Side-chain replacements in a minibinder against a nuclear transport factor 2 family protein

The binder covered an exposed strand edge and the neighbouring helices of a nuclear transport factor 2 family protein from Burkholderiaceae. This surface combined accessible backbone, a hydrophobic patch and scattered charges. All structures and binding effects described here were inferred by computation rather than observed.

Target sequence: MQTNTTVVQTFYDSLATGDLAKALSCLDENIEWITMWDYRANGRGPDAVAEGVLKPFVTDWKQAALVPDRFVAQDDSVISLGRFDLVHAVTGKRAVGRYAHAWTVKGGRIVRFEQFIDTLAVKNASH

Starting binder sequence: EKTEKEVRKIAKEAIELAEELGLEATAFIFYSPEKGYFFGLFFENDDDDDEKLAELKSLIAALLN

Structure prediction before any mutation:
């Protein structure tokens, strides 16, 4: 039986294996993707996520570690908490901090994502 | 079971191999209880050369052993 946490984990695993098409297939066609940093989806849907967030991010960053240390799931909601450790492709600087990801899953697909992140750490590594 | 530091080092070497083949990549490093630390490569553009990707996979497999 596929749980809502399993759907979120499949998305993370697909990103971690470099399979963008599989990662995007986890997303609802009208997904709302809300970020705290400057990489933003311009509208709804998987194409907006890919073009506004994922592709620009992989251009700017050479390594991206995302290490969940806790999942909390109830009803449609899955909260992932953990550490990020990013290496900037141009500056070589590291951005290290903690994140929270709030996922909403309905009908086996991700319908909403909201990111909470230390944006100062990310901005400082970018310069 | 590899540590995060070991996986980051292997991921850096994998990026270097990709660059030698003319591929620009970003390494994503993840942890799960089932797999421990692991990584994969995201390629920046439309460089979908299956021959280069197969060669890269072979070289990365050698790094992991």
């Amino acid at each position: 039986m596929q749980t809502n946490t399993t759907v979120v984990q499949t998305f993370y695993d697909s990103l971690a294996t470099g399979d963008l098409a599989k990662a995007l297939s986890c997303l609802d066609e009208n997904i709302e993707w809300i970020t705290m940093w400057d990489y933003r989806a311009n509208g709804r849907g998987p194409d907006a996520v890919a073009e506004g967030v994922l592709k620009p991010f992989v251009t700017d960053w050479k390594q991206a570690a995302l290490v969940p240390d806790r999942f909390v799931a109830q009803d449609d909601s899955v909260i992932s908490l953990g550490r990020f450790d990013l290496v900037h492709a141009v500056t070589g600087k590291r951005a290290v901090g903690r994140y929270a990801h709030a996922w909403t899953v309905k009908g086996g697909r991700i319908v909403r994502f909201e990111q909470f992140i230390d944006t100062l750490a990310v901005k400082n590594a970018s310069h | 079971e590899k540590t995060e530091k070991e996986v980051r080092k292997i991921a850096k070497e994998a990026i270097e191999l990709a660059e030698e083949l003319g591929l620009e990549a970003t390494a994503f490093i993840f942890y799960s209880p089932e797999k421990g630390y692991f990584f994969g490569l995201f390629f920046e553009n439309d460089d979908d050369d299956d021959e280069k990707l197969a060669e890269l996979k072979s070289l990365i497999a050698a790094l992991l052993n």

In the starting model, the first strand of the 65-residue binder paired with target Lys62, Ala64 and Leu66. Its second strand reached target Ala16, and its first helix lay over target Lys62, Gln63, Arg83 and Asp85. A script chose the replacements, all in the binder. Each candidate was built from and compared with the current lead, initially the starting design.

The binder with A27I was predicted to bind less avidly than the current lead and was set aside. Binder Ala27, in the first strand, had made backbone hydrogen bonds with target Lys62 and Ala64. The isoleucine form could not be placed reliably on the target, suggesting that a branched side chain fitted poorly at this junction.

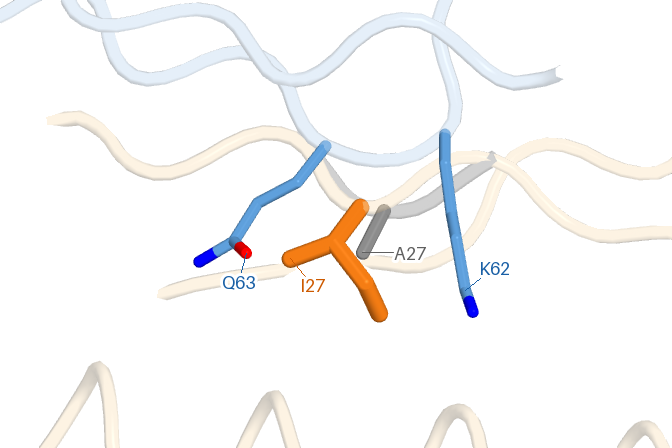
A27I beside target Lys62 and Gln63, with the old side chain gray, the new one orange and target residues blue. In every panel, a dashed line is a polar contact in that particular model; only those that persist from model to model count as bonds in the text.

The form combining A25G and A27I performed worse than the current lead in the prediction and was dropped. Binder Ala25 had hydrogen-bonded through its backbone to target Lys62, just ahead of the pairing at Ala27. The binding geometry was again uncertain, so the smaller, more flexible glycine apparently did not compensate for the isoleucine.

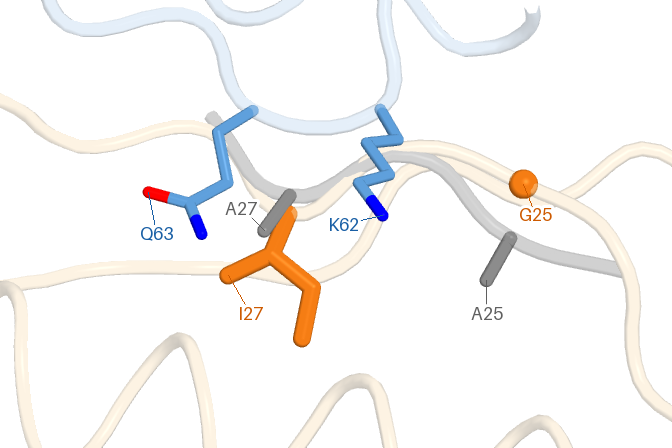
A27I and A25G with target Lys62 and Gln63.

The predicted outcome for T26S was a gain, and this candidate became the current lead. Serine kept the hydrogen bonds that binder Thr26 had made from the first strand to the backbone of target Val58 and Trp61, but no longer rested against Val58. Binder Phe28 gained contact with target Leu15, while binder Phe42 lost target Leu20. Removing the methyl group may have let the strand settle while preserving the useful hydroxyl.

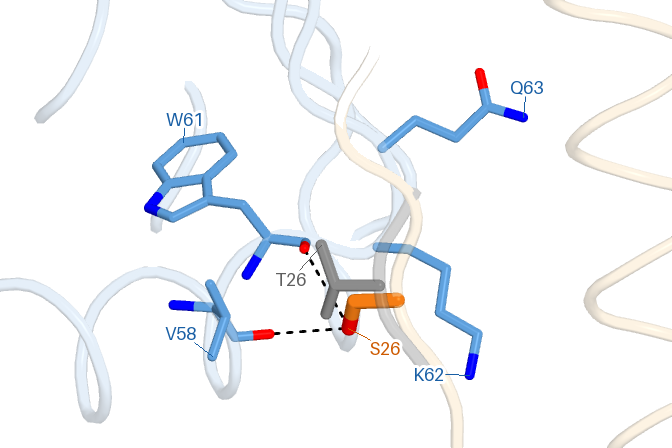
T26S with target Val58, Trp61, Lys62 and Gln63.

With F28S, the binder was expected to bind far less avidly, and the current lead stood. Binder Phe28 had projected from the first strand onto target Leu15, Ala16 and Ala64. No dependable complex emerged with serine, probably because a small polar group could not fill this hydrophobic patch.

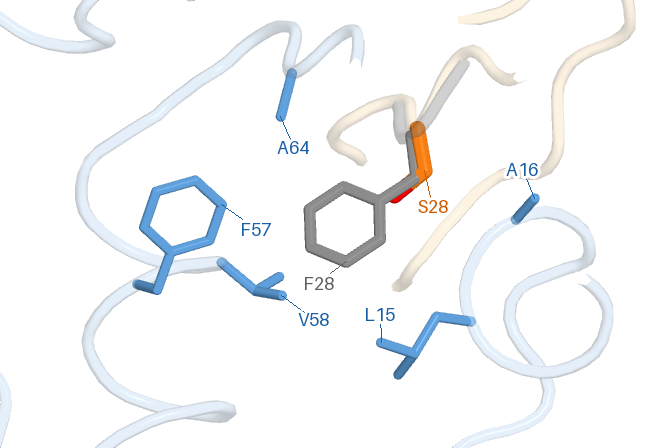
F28S with target Leu15, Ala16, Phe57, Val58 and Ala64.

The candidate carrying F30I and S32N performed better in the prediction and became the current lead. Binder Ile30 retained the phenylalanine's contacts with target Tyr12, Ala16 and Leu66 and added Pro68. Further along the strand, where Ser32 had made no lasting contact, Asn32 lay against target Gln9 and hydrogen-bonded to Asp13. Binder Tyr31 also paired with the backbone of target Leu66, although binder Ser26 lost its bond to target Trp61. Either replacement could have supplied the benefit.

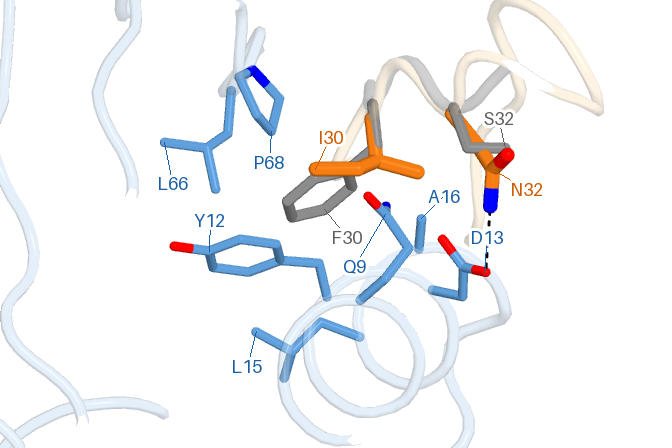
F30I and S32N with target Gln9, Tyr12, Asp13, Ala16, Leu66 and Pro68.

For E44L, the computed outcome was a gain, and the replacement was carried forward. Binder Glu44, in the loop after the second strand, had only grazed target Thr59. Leucine settled against both Val58 and Thr59, and the bond from binder Ser26 to target Trp61 returned. A nonpolar side chain plausibly covered this helical surface better than a carboxylate.

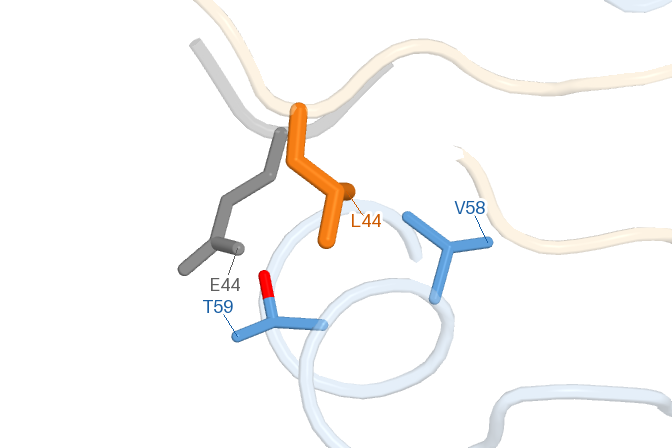
E44L with target Val58 and Thr59.

The binder with F28Y and I29W was predicted to bind much less avidly than the current lead and was discarded. Both first-strand positions kept their contacts, including the backbone pairing of residue 29 with target Ala64 and Leu66. However, binder Arg8 lost its hydrogen bonds to target Gln63 and the Asp85 backbone and approached the like charge of Arg83. The tryptophan may have displaced the first helix, or the tyrosine hydroxyl may have suited the hydrophobic patch poorly.

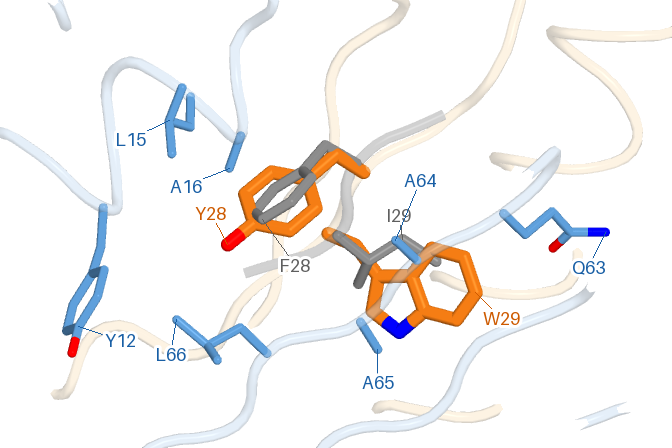
F28Y and I29W with target Tyr12, Leu15, Ala16, Gln63, Ala64, Ala65 and Leu66.

The F38Q form was computed to outperform the current lead and replaced it. Binder Phe38, in the second strand, had lain against target Asp13 and Ala16, whereas glutamine only brushed Ala16. Binder Phe28 exchanged target Leu66 for Val58, and binder Ile30 reached target Leu15. A polar side chain may have been a better neighbour for Asp13, although the contacts did not clearly explain the gain.

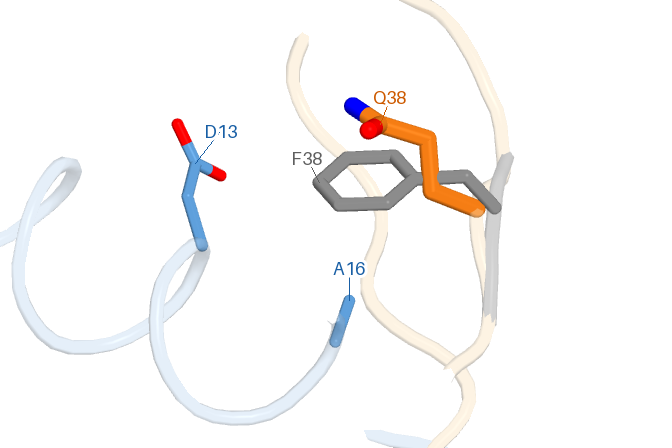
F38Q with target Asp13 and Ala16.

The predicted outcome for D50E was essentially no change, and the current lead was kept. Neither acidic residue engaged the target persistently from this position in the binder's second helix.

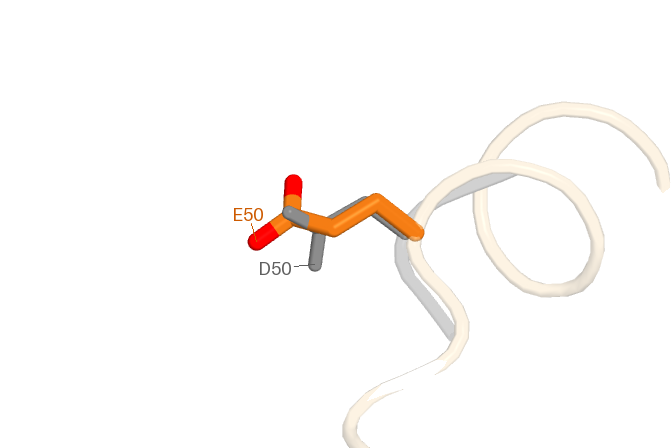
D50E, with no target residue near enough to be drawn.

With R8L and G40P, the binder was expected to bind far less avidly, and neither was kept. Binder Arg8, in the first helix, had hydrogen-bonded to target Gln63 and formed a salt bridge with Asp85. Binder Gly40 had joined the second strand to the backbone of target Ala16. The candidate could not be positioned with confidence. Leucine has no polar side-chain group and proline no backbone amide hydrogen, so either could have been responsible.

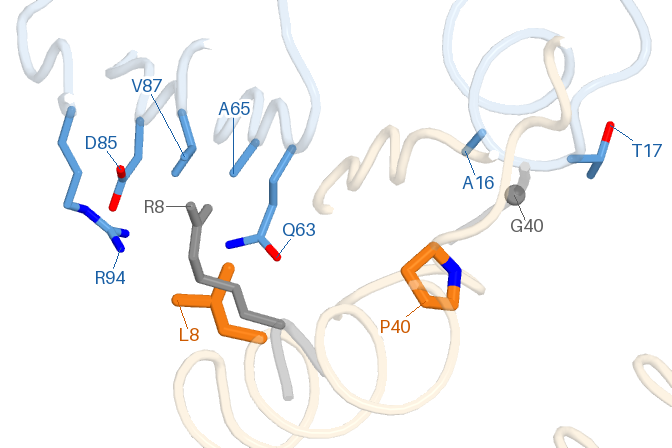
R8L and G40P with target Ala16, Thr17, Gln63, Asp85 and Arg94.

The A27I form, built on the updated lead, performed worse in the prediction and was not adopted. Binder Ile27 preserved the pairing with target Lys62 and Ala64 and pressed against Gln63, but binder Arg8 lost its backbone hydrogen bond to that glutamine. The added bulk may have crowded the meeting point of helix and strand.

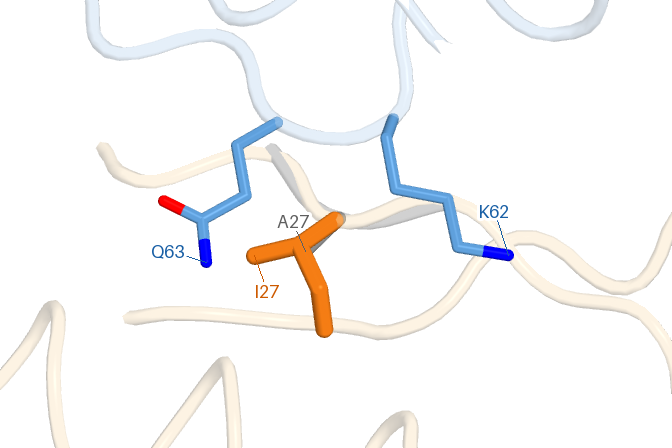
A27I with target Lys62 and Gln63.

For R8N, the computed outcome was a draw, leaving the current lead in place. Asparagine kept a hydrogen bond to target Gln63 but gave up the Asp85 salt bridge, while also removing a positive charge from beside target Arg94. Binder Lys12 and Ile15 picked up contacts with Gln63. These effects may have offset one another.

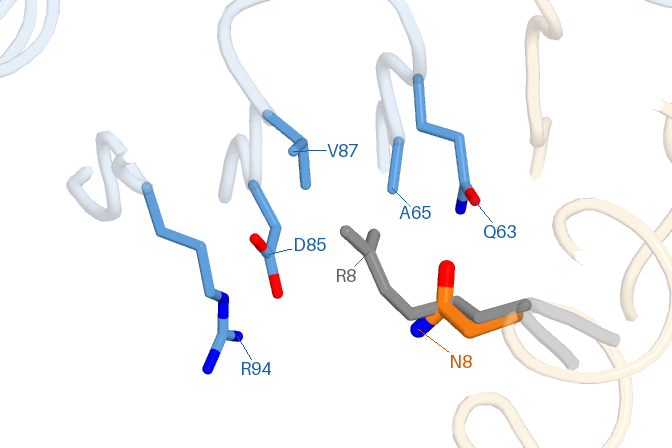
R8N with target Gln63, Ala65, Asp85, Val87 and Arg94.

The binder with E24D, I30V and F39I was predicted to bind about as avidly as the current lead and was not retained. Binder Asp24, in a loop, formed a salt bridge with target Lys62, which glutamate had hardly reached. The shorter Val30 kept target Tyr12 and Ala16 but lost Leu15 and Leu66, and binder residue 39 remained marginal to target Ala16. Binder Tyr37 and Leu44 also lost target Val67 and Thr59, respectively. The new charge pair may have balanced the reduced packing.

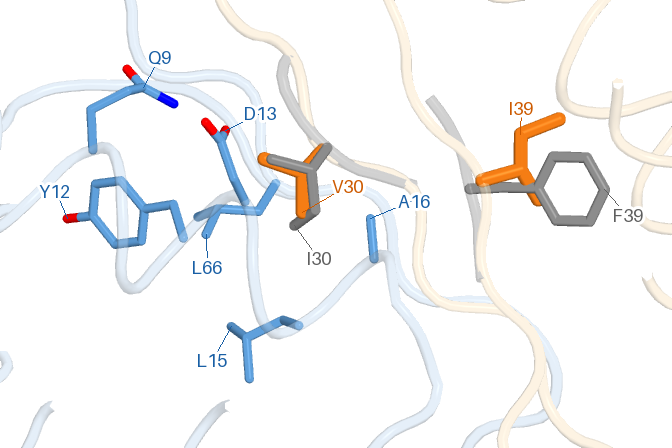
I30V and F39I with target Tyr12, Leu15, Ala16 and Leu66.

The candidate combining E4L, R8N and D48P performed better in the prediction and became the current lead. Binder Glu4, in the first helix, had paired with target Arg83 but sat near the like charge of Asp85, whereas leucine touched this area only lightly. Binder Asn8 hydrogen-bonded to target Gln63 through both backbone and side chain, and binder Ile15 gained contact with the same residue. Loop position 48 stayed clear of the target. Since R8N alone had been neutral, the gain probably required another of the replacements, perhaps by easing charge repulsion or stiffening the loop.

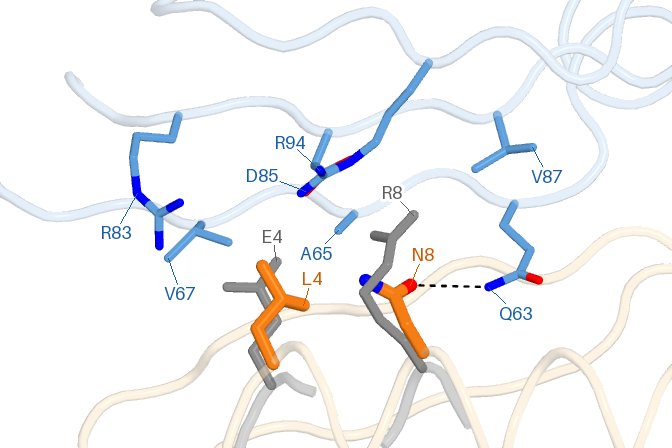
R8N and E4L with target Gln63, Ala65, Val67, Arg83, Asp85 and Arg94.

The predicted outcome for K9A, E24K and F28M together was a tie, and the current lead remained. Binder Met28 preserved contact with target Leu15, Phe57 and Ala64 but not Val58, suggesting that another large nonpolar residue could serve here. Binder position 9 stayed off the interface, Lys24 lost the glutamate's faint contact with target Lys62, and binder Ala25 lost its bond to that lysine.

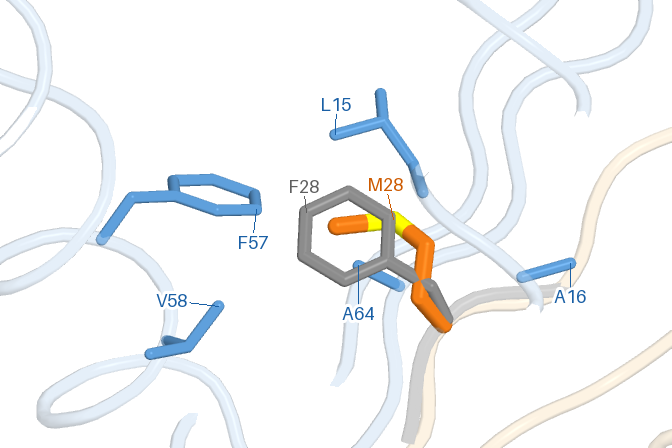
F28M with target Leu15, Ala16, Phe57, Val58 and Ala64.

With K12E, L41I and K57R, the binder was expected to bind less avidly, and the candidate was dropped. Binder Glu12 made a backbone hydrogen bond to target Gln63, which lysine had only skimmed, while binder positions 41 and 57 had little or no contact before or after. Binder Asn8 and Ala11 gained contacts with target Asp85 and Gln63, respectively, but binder Ile15 left target Lys62 and Gln63, and the salt bridge from binder Glu19 to Lys62 disappeared. The first helix seemed to have shifted unfavorably.

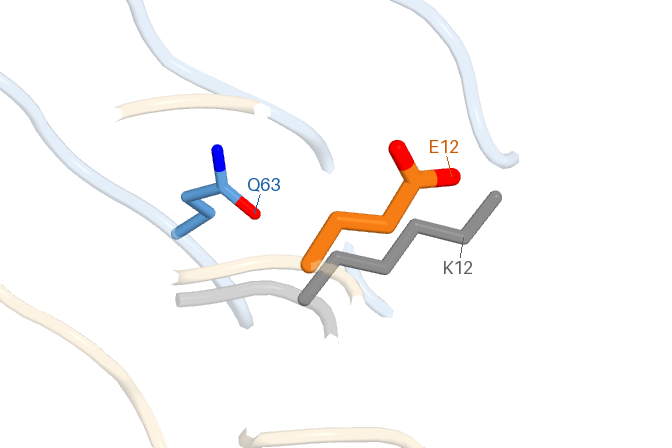
K12E with target Gln63.

The A27I form of this lead was computed to perform worse and was set aside. The backbone pairing with target Lys62 and Ala64 survived, but binder Asn8 lost its backbone bond to target Gln63, and binder Ile15 lost contact with it too. This again suggested that extra bulk disturbed the seating of the first helix.

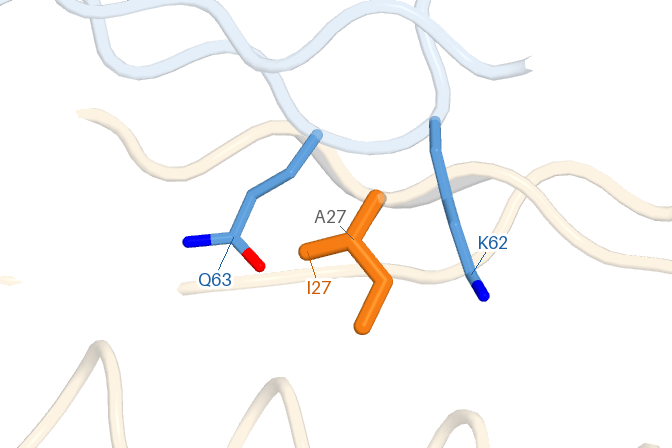
A27I beside target Lys62 and Gln63.

For A14G, the predicted outcome was a large loss, and the current lead was unchanged. Binder Ala14 had no regular target contact, yet the glycine form gave no trustworthy binding geometry. Glycine favors helices much less than alanine does, so it may have weakened the binder's own first helix.

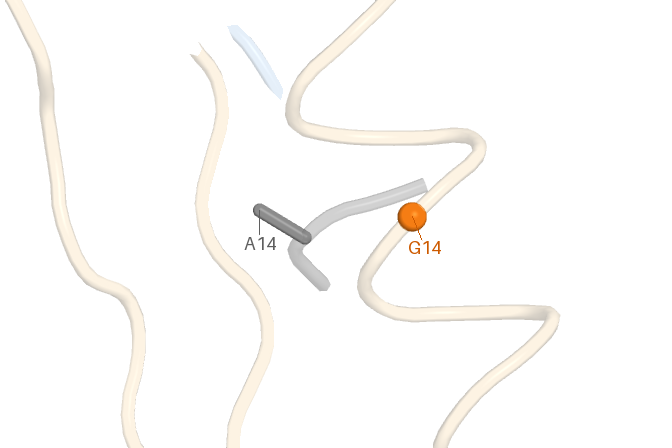
A14G laid onto the earlier design's pose, with no target residue near enough to be drawn.

The binder with E19A, N32L and L44I was predicted to bind far less avidly and was discarded. Binder Ala19 could not form the salt bridge to target Lys62. Binder Leu32 still touched target Asp13 but lost the hydrogen bond and the contact with Gln9, and binder Ile44 kept target Thr59 without Val58. Hydrogen bonds from binder Tyr31 to target Gln9 and from binder Gln38 to target Asp13 also vanished. The losses were too dispersed to assign to one replacement.

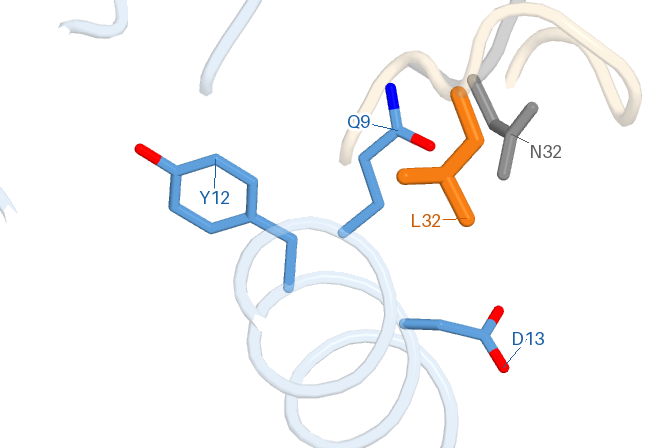
N32L with target Gln9, Tyr12 and Asp13.

The best design overall carried E4L, R8N, T26S, F30I, S32N, F38Q, E44L and D48P. It had a confidently modelled interface and was predicted to bind far better than the starting design.

Final binder sequence: EKTLKEVNKIAKEAIELAEELGLEASAFIIYNPEKGYQFGLFFLNDDPDDEKLAELKSLIAALLN

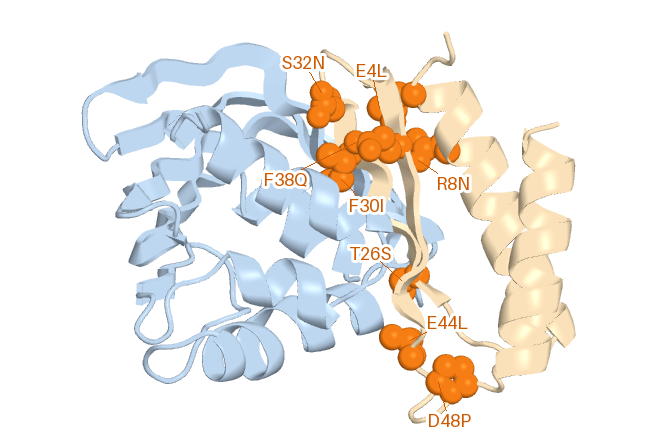
The whole final complex, with the target pale blue, the binder pale orange and side chains that differ from the start as orange spheres.

The predictions favored a binder strand paired with target Lys62, Ala64 and Leu66, with a small alanine at binder position 27 and a hydroxyl, preferably serine, at 26 for the backbone of target Val58 and Trp61. Nonpolar binder residues covered the adjacent helices: Phe28, Ile30 and Phe42 around target Leu15, and Leu44 over target Val58 and Thr59. Polar side chains were favored at the rim, where binder Asn32, Lys35 and Gln38 met target Asp13, binder Asn8 met target Gln63, and binder Glu19 met target Lys62. The salt bridges to target Arg83 and Asp85 appeared dispensable.

The predictions disfavored isoleucine at binder position 27, a small polar residue at 28 and glycine at 14 in the first helix. With less certainty, because the replacements came in groups, they also argued against tyrosine at 28 with tryptophan at 29, proline at 40, and removal of the polar groups at 19 and 32.